Nanobody design against ribosomal protein uL24

The binder covered a patch of short strands and loops on large ribosomal subunit protein uL24, from environmental samples. Methionines and a proline gave this surface a nonpolar area, while its loops carried several lysines, an arginine and a serine.

Target sequence: MEYPRYKVRKDDNVMVMKGKAKGKTGRVVRVIPESAKLIVEKLNMAKRHYKPSKKYPHGGIVEKELPIAVANVMILCGKCKGPVRIGRKLLGDGKKVRYCKSCKEVFDK

Starting nanobody: EVQLVESGGGVVQPGGSLRLSCVASRIDISKTLMAWYRQTPGNQRDWLATIINRGVTVYADSVKGRFTVSRDNAKNTVYLQMNSLRPEDTALYYCRDTDYVYWGQGTLVTVSS

Modelled complex:
Amino acid sequence: MEYPRYKVRKDDNVMVMKGKAKGKTGRVVRVIPESAKLIVEKLNMAKRHYKPSKKYPHGGIVEKELPIAVANVMILCGKCKGPVRIGRKLLGDGKKVRYCKSCKEVFDK
Amino acid sequence: EVQLVESGGGVVQPGGSLRLSCVASRIDISKTLMAWYRQTPGNQRDWLATIINRGVTVYADSVKGRFTVSRDNAKNTVYLQMNSLRPEDTALYYCRDTDYVYWGQGTLVTVSS
């Protein structure tokens, strides 16, 4: 099986390590594989001006999460409570899982 | 075997400052993830701060703005500058190479009047 491209998956808790959102944490709500980016809930917010349309007859301003590069986040380990690096290993049943390199806790169940 | 030696702990009054040092041997801290933790009796170790190989630092909310992690690659040493200390900061402080599951022996910080 090919090595997975990303260390981060939907619903992981992550900390942003670089940029304007540095040090902030949040849950990954979407992974964008094509550009190696992800959307983190309520992080990296930008205001978007919508022109008048059927959906927004008067236009308006909406805050939206902009994509964050996967290389700029780290997973938060629930047991370590801080950013960690991950490893990958095969379990006895052949399942490939991610684990916390710091405390060895398996993330994927 | 990797060794991490913490020092700089002591007794300090509330509002005071201390600078902790962590001297590493047999690893190159410029290429690893180094972190500070603290532990009170009967509790698990709590994460405080991490510094990565490019010098990026991140902090737990409980210490943001009061604690600063830094390093001196020539001395293979990580520092924790602790300012505005509170009685709740009383603990045994550890540095750690988070990529290799190593703990130092810790240095005790006591904040009391």

Every structure and binding outcome described here was predicted by computation, not measured. Residues are numbered sequentially along each chain, without an antibody scheme.

At the start, the binder's framework W47 lay against target M15, K81, G82 and P83, and its D46 formed a salt bridge with target K81. All three CDR loops added contacts. Each step made one or two swaps in the best design so far, called the reference, and was compared with it.

1. T50→F and N53→Y changed two CDR2 residues that had only grazed target P83 and R85, respectively. The result was a predicted loss, and the variant could not be placed reliably. Two aromatic rings may have crowded the interface, though their effects were not separated.

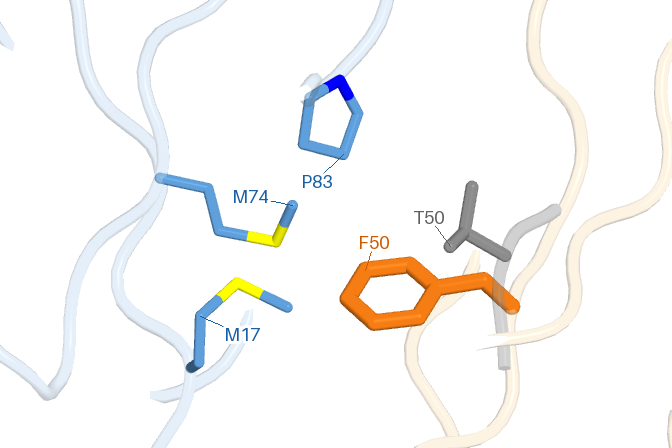
The T50→F swap, with the old side chain in gray, the new one in orange and target M17, M74 and P83 in blue. Each close-up shows one of several predicted models, with close polar atoms joined by dashes; only those that persist from model to model count as bonds in the text.

2. T50→Y alone replaced the threonine at the edge of target P83. It brought a predicted loss. No dependable pose emerged, but a reasonable inference was that this position lacked room for a ring.

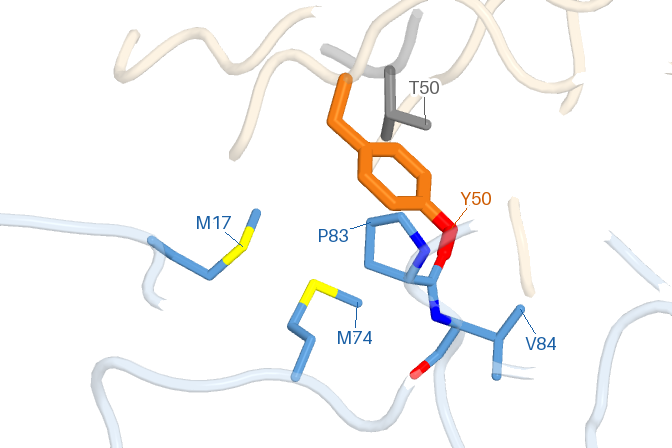
T50→Y beside target M17, M74, P83 and V84.

3. T50→S came with T57→L, replacing CDR2 threonines in light contact with target P83 and K22. Predicted binding suffered a loss, and the binding geometry was uncertain. Either removing a methyl group at position 50 or adding nonpolar bulk at 57 could have been responsible.

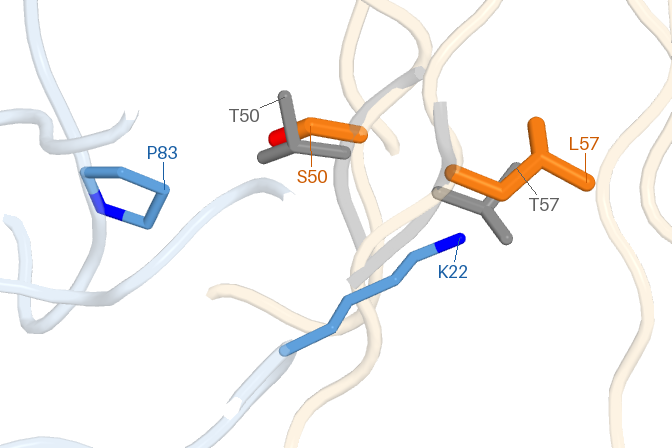
T57→L and T50→S with target K22 and P83.

4. D99→N altered the CDR3 aspartate that formed a salt bridge with target R85. A predicted loss followed, with no reliable pose. Asparagine is close to aspartate in size but neutral, so the negative charge probably mattered.

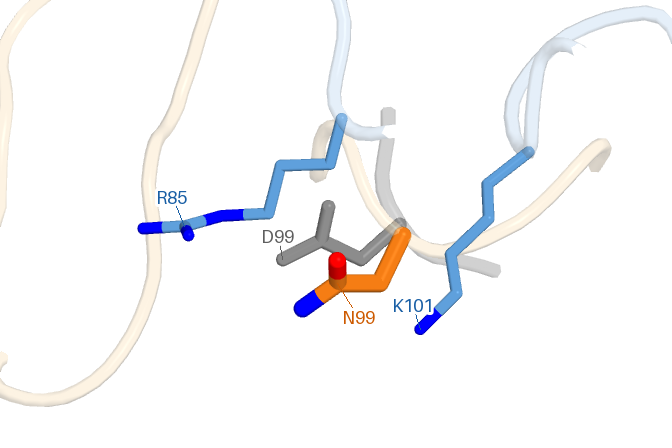
D99→N near target R85 and K101.

5. V58→I, at a CDR2 valine resting on target M15 and M17, was combined with D99→N at the partner of target R85. The pair gave a predicted loss and no trustworthy placement. Since D99→N had already been unfavorable alone, this said little about isoleucine.

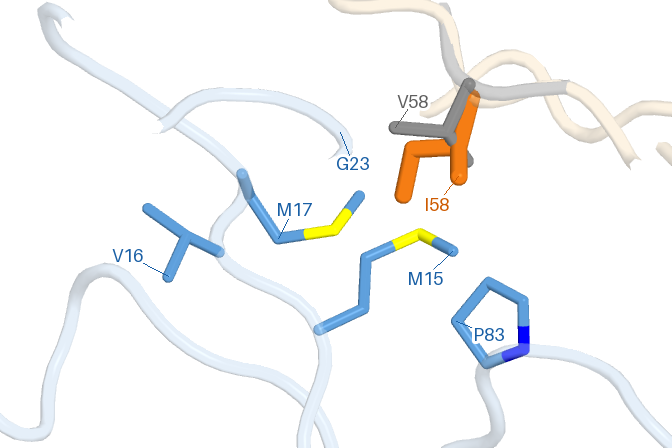
V58→I laid onto the earlier design's pose, near target M15, M17 and P83.

6. V101→S replaced a CDR3 valine that brushed target S102 and K104. This was a predicted gain, and the variant became the reference. The serine hydrogen-bonded to the backbone of target S102, and binder D99 now also packed against target R85. A smaller, less hydrophobic residue probably sat more easily beside this polar loop.

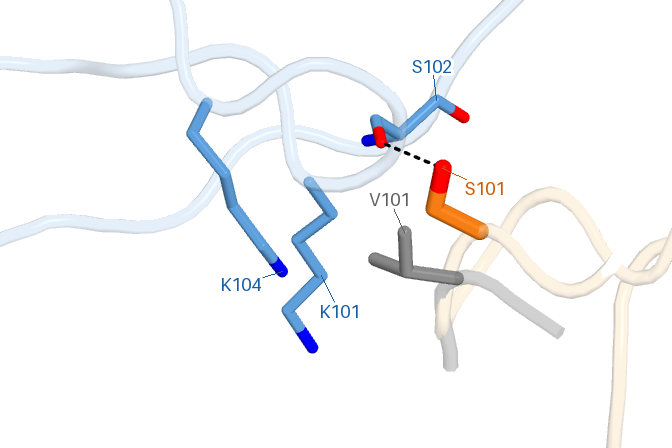
V101→S beside target K101, S102 and K104.

7. V58→F enlarged the valine that, in the new reference, lay against target M15, M17 and K22. The predicted loss was large. No credible pose remained, suggesting that phenylalanine was too bulky for this spot despite suiting the methionines chemically.

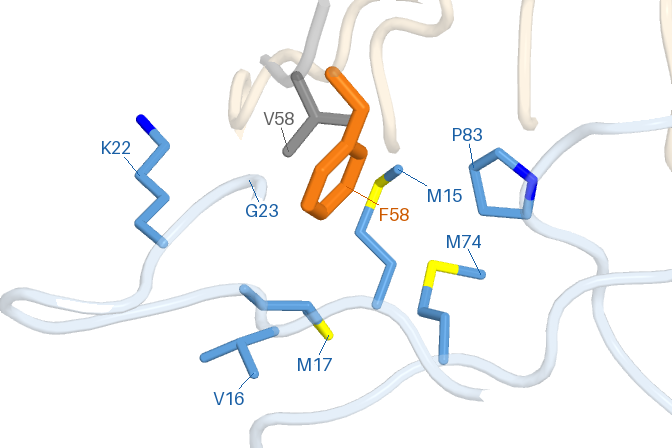
V58→F among target M15, M17, K22, M74 and P83.

8. T57→D and R96→Q changed a threonine whose backbone hydrogen-bonded to target K22 and a CDR3 arginine lying against target S102. Predicted binding was about unchanged, so the reference stayed. Binder Q96 hydrogen-bonded to target S102, while D57 found no steady partner. The pose shifted: framework Y37 and W47 gained contacts with target C80, and framework Q44 with target K79. Meanwhile, binder N53 lost its hydrogen bond to target R85, and binder V58 and D99 lost packing on target M17 and R85, respectively. These changes may have offset one another.

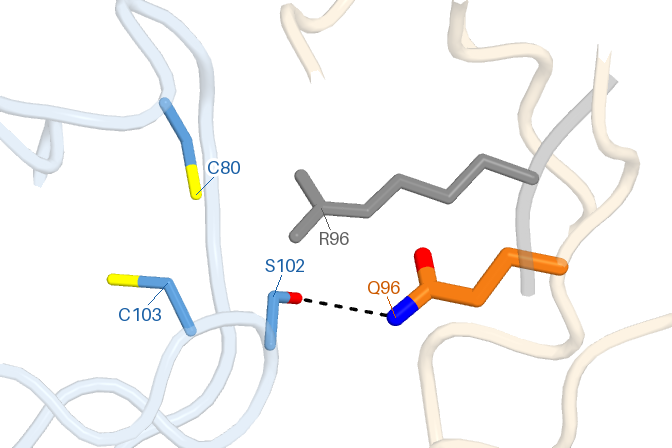
R96→Q with target C80, S102 and C103.

9. N53→P and S101→A replaced residues that hydrogen-bonded to target R85 and the backbone of target S102, respectively. Neither a gain nor a loss was predicted, and the swaps were not kept. Proline packed against target R85, while alanine only skimmed target S102. Both hydrogen bonds seemed dispensable in this combination, so small size may have been much of serine's advantage at binder position 101.

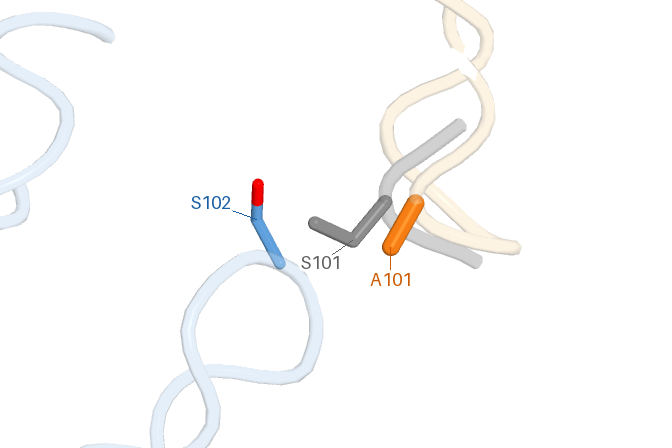
S101→A next to target S102.

10. V56→I lengthened a CDR2 side chain in marginal contact with target M17 and K22. The prediction stayed about level, and valine was retained. Isoleucine reached target K18, but packing against a flexible lysine apparently added little.

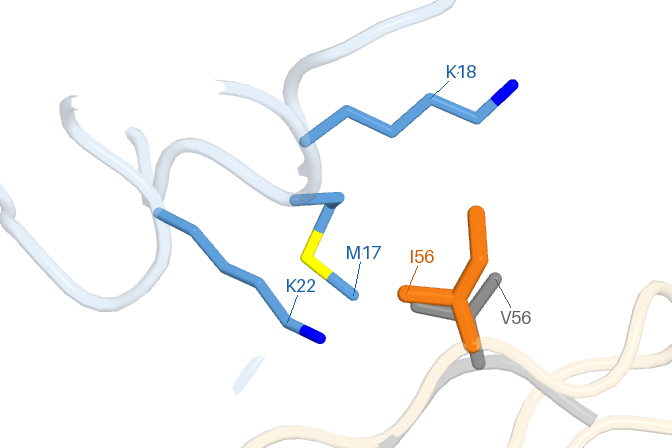
V56→I near target M17, K18 and K22.

11. T57→S removed a methyl group from the residue whose backbone bonded to target K22. It produced a predicted loss. That backbone bond survived, but the hydrogen bond from binder N53 to target R85 disappeared. The local contacts did not explain the result, although an indirect change in CDR2 shape was possible.

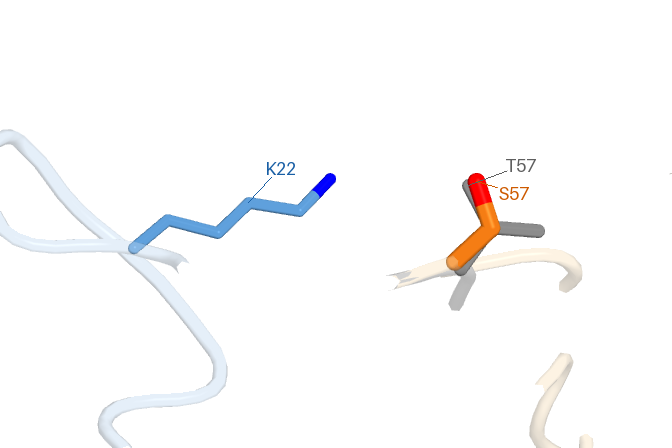
T57→S beside target K22.

12. T98→I and D99→E changed neighbors in CDR3, the first lightly touching target K101 and S102, the second packed against and salt-bridged to target R85. Together they caused a large predicted loss, leaving the pose unresolved. Glutamate kept the charge, so its extra length, the nonpolar bulk of isoleucine, or both may have disturbed the fit.

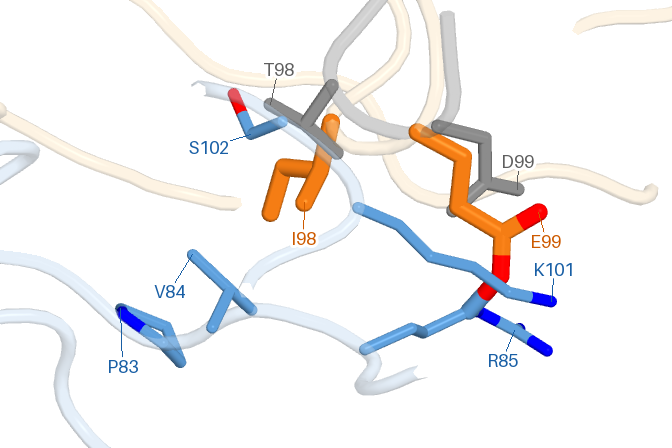
T98→I and D99→E with target P83, V84, R85, K101 and S102.

13. L33→S shortened the CDR1 leucine that lay on target M74 and R85, while N53→Y replaced a hydrogen-bond partner of that same arginine. A large predicted loss resulted, with no convincing placement. Losing the leucine's nonpolar packing was a plausible cause, but the tyrosine could also have contributed.

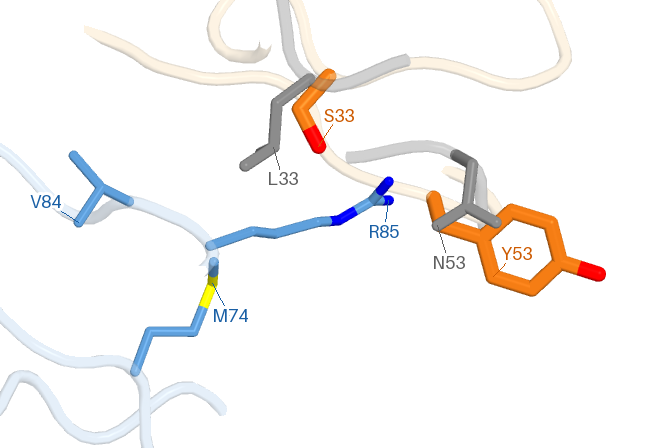
L33→S and N53→Y laid onto the earlier design's pose, with target M74, V84 and R85.

14. D99→G removed the side chain that packed against target R85 and paired with its charge. This single swap led to a large predicted loss, and the complex could not be modelled with confidence. As in step 4, the missing charge was a likely cause, perhaps compounded by lost packing and a more flexible loop.

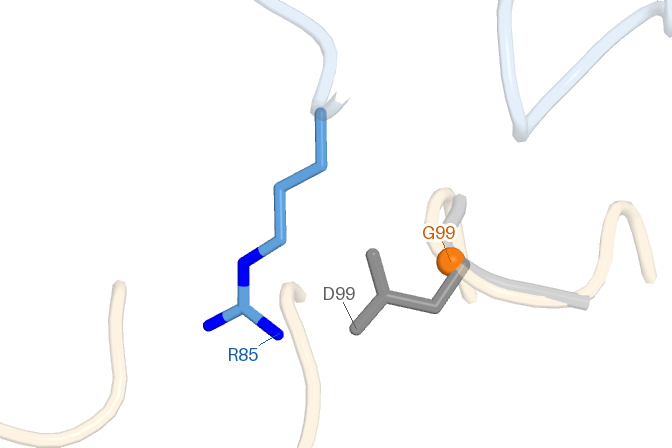
D99→G laid onto the earlier design's pose, beside target R85.

15. N53→D and R96→K replaced the asparagine hydrogen-bonded to target R85 and the arginine resting on target S102. The pair delivered a predicted gain and entered the reference. Binder D53 formed a salt bridge with target R85, binder K96 hydrogen-bonded to both the side chain and backbone of target S102, and binder V58 gained packing on target P83. A second acid plausibly suited the target's arginine, and lysine's compact charged tip may have fitted the serine loop, but neither swap was tested alone.

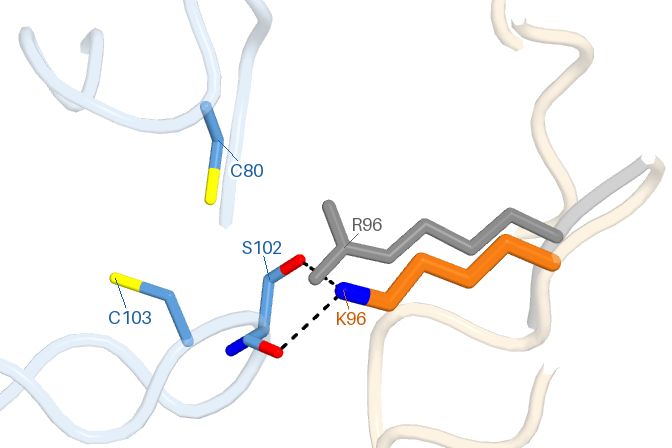
R96→K near target C80, S102 and C103.

16. T32→N changed a CDR1 residue with no steady target contact, and I52→T changed a CDR2 residue that grazed target M17 and M74. The outcome was a predicted gain, and both were kept. The new asparagine only brushed target R85, and the threonine only brushed target M17, but the backbone of binder K31 gained a hydrogen bond to target R85. The benefit may have come indirectly through loop positioning, and could not be assigned to either swap.

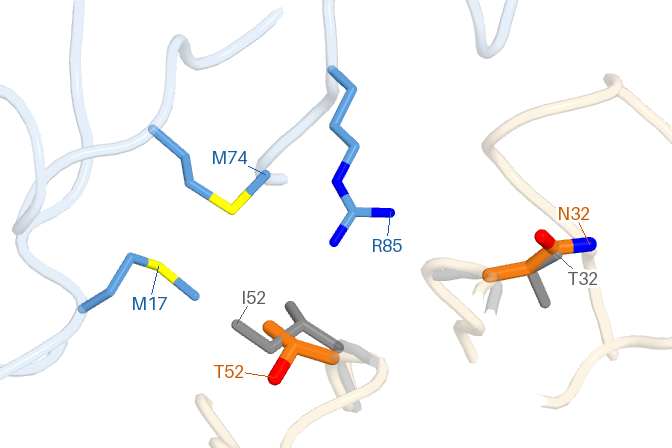
I52→T and T32→N with target M17, M74 and R85.

The design from step 16 was the best overall. It carried T32→N, I52→T, N53→D, R96→K and V101→S, and showed a large predicted gain over the start, with a confidently modelled interface.

Final nanobody: EVQLVESGGGVVQPGGSLRLSCVASRIDISKNLMAWYRQTPGNQRDWLATITDRGVTVYADSVKGRFTVSRDNAKNTVYLQMNSLRPEDTALYYCKDTDYSYWGQGTLVTVSS

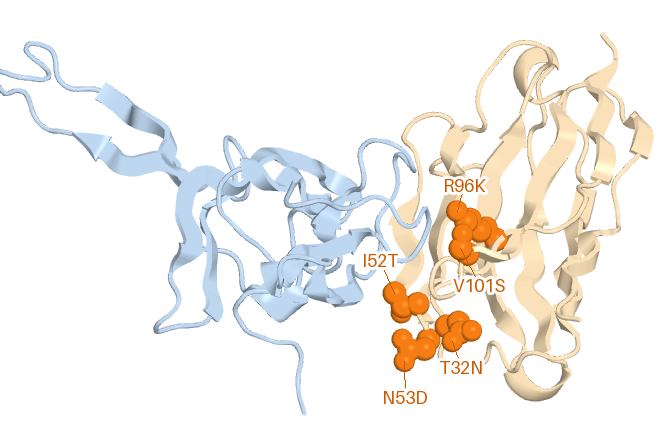
The whole final complex, with the target in pale blue, the binder in pale orange and side chains that differ from the start as orange spheres.

The predictions favored a binder that surrounded target R85, with aspartates at binder positions 99 and 53, leucine packing at 33 and a backbone hydrogen bond from 31. Of these, D99 had the most direct support. At target S102, they favored hydrogen-bonding lysine at binder position 96 and a small residue such as serine at 101, with binder T98 adding a backbone bond.

On the nonpolar patch around target M15, M17 and P83, the favored side chains were compact: binder T50, V56 and V58, with T57 alongside bonding to target K22. Framework W47, D46 and Y37 supplied aromatic packing, a salt bridge and a hydrogen bond along the target's C80–P83 loop, although none was varied. The predictions argued against aromatic rings at binder positions 50 and 58, serine at 57, and removing the charge at 99. The pairs L33→S with N53→Y, and T98→I with D99→E, were also best avoided, though their large predicted losses could not be traced to a single swap.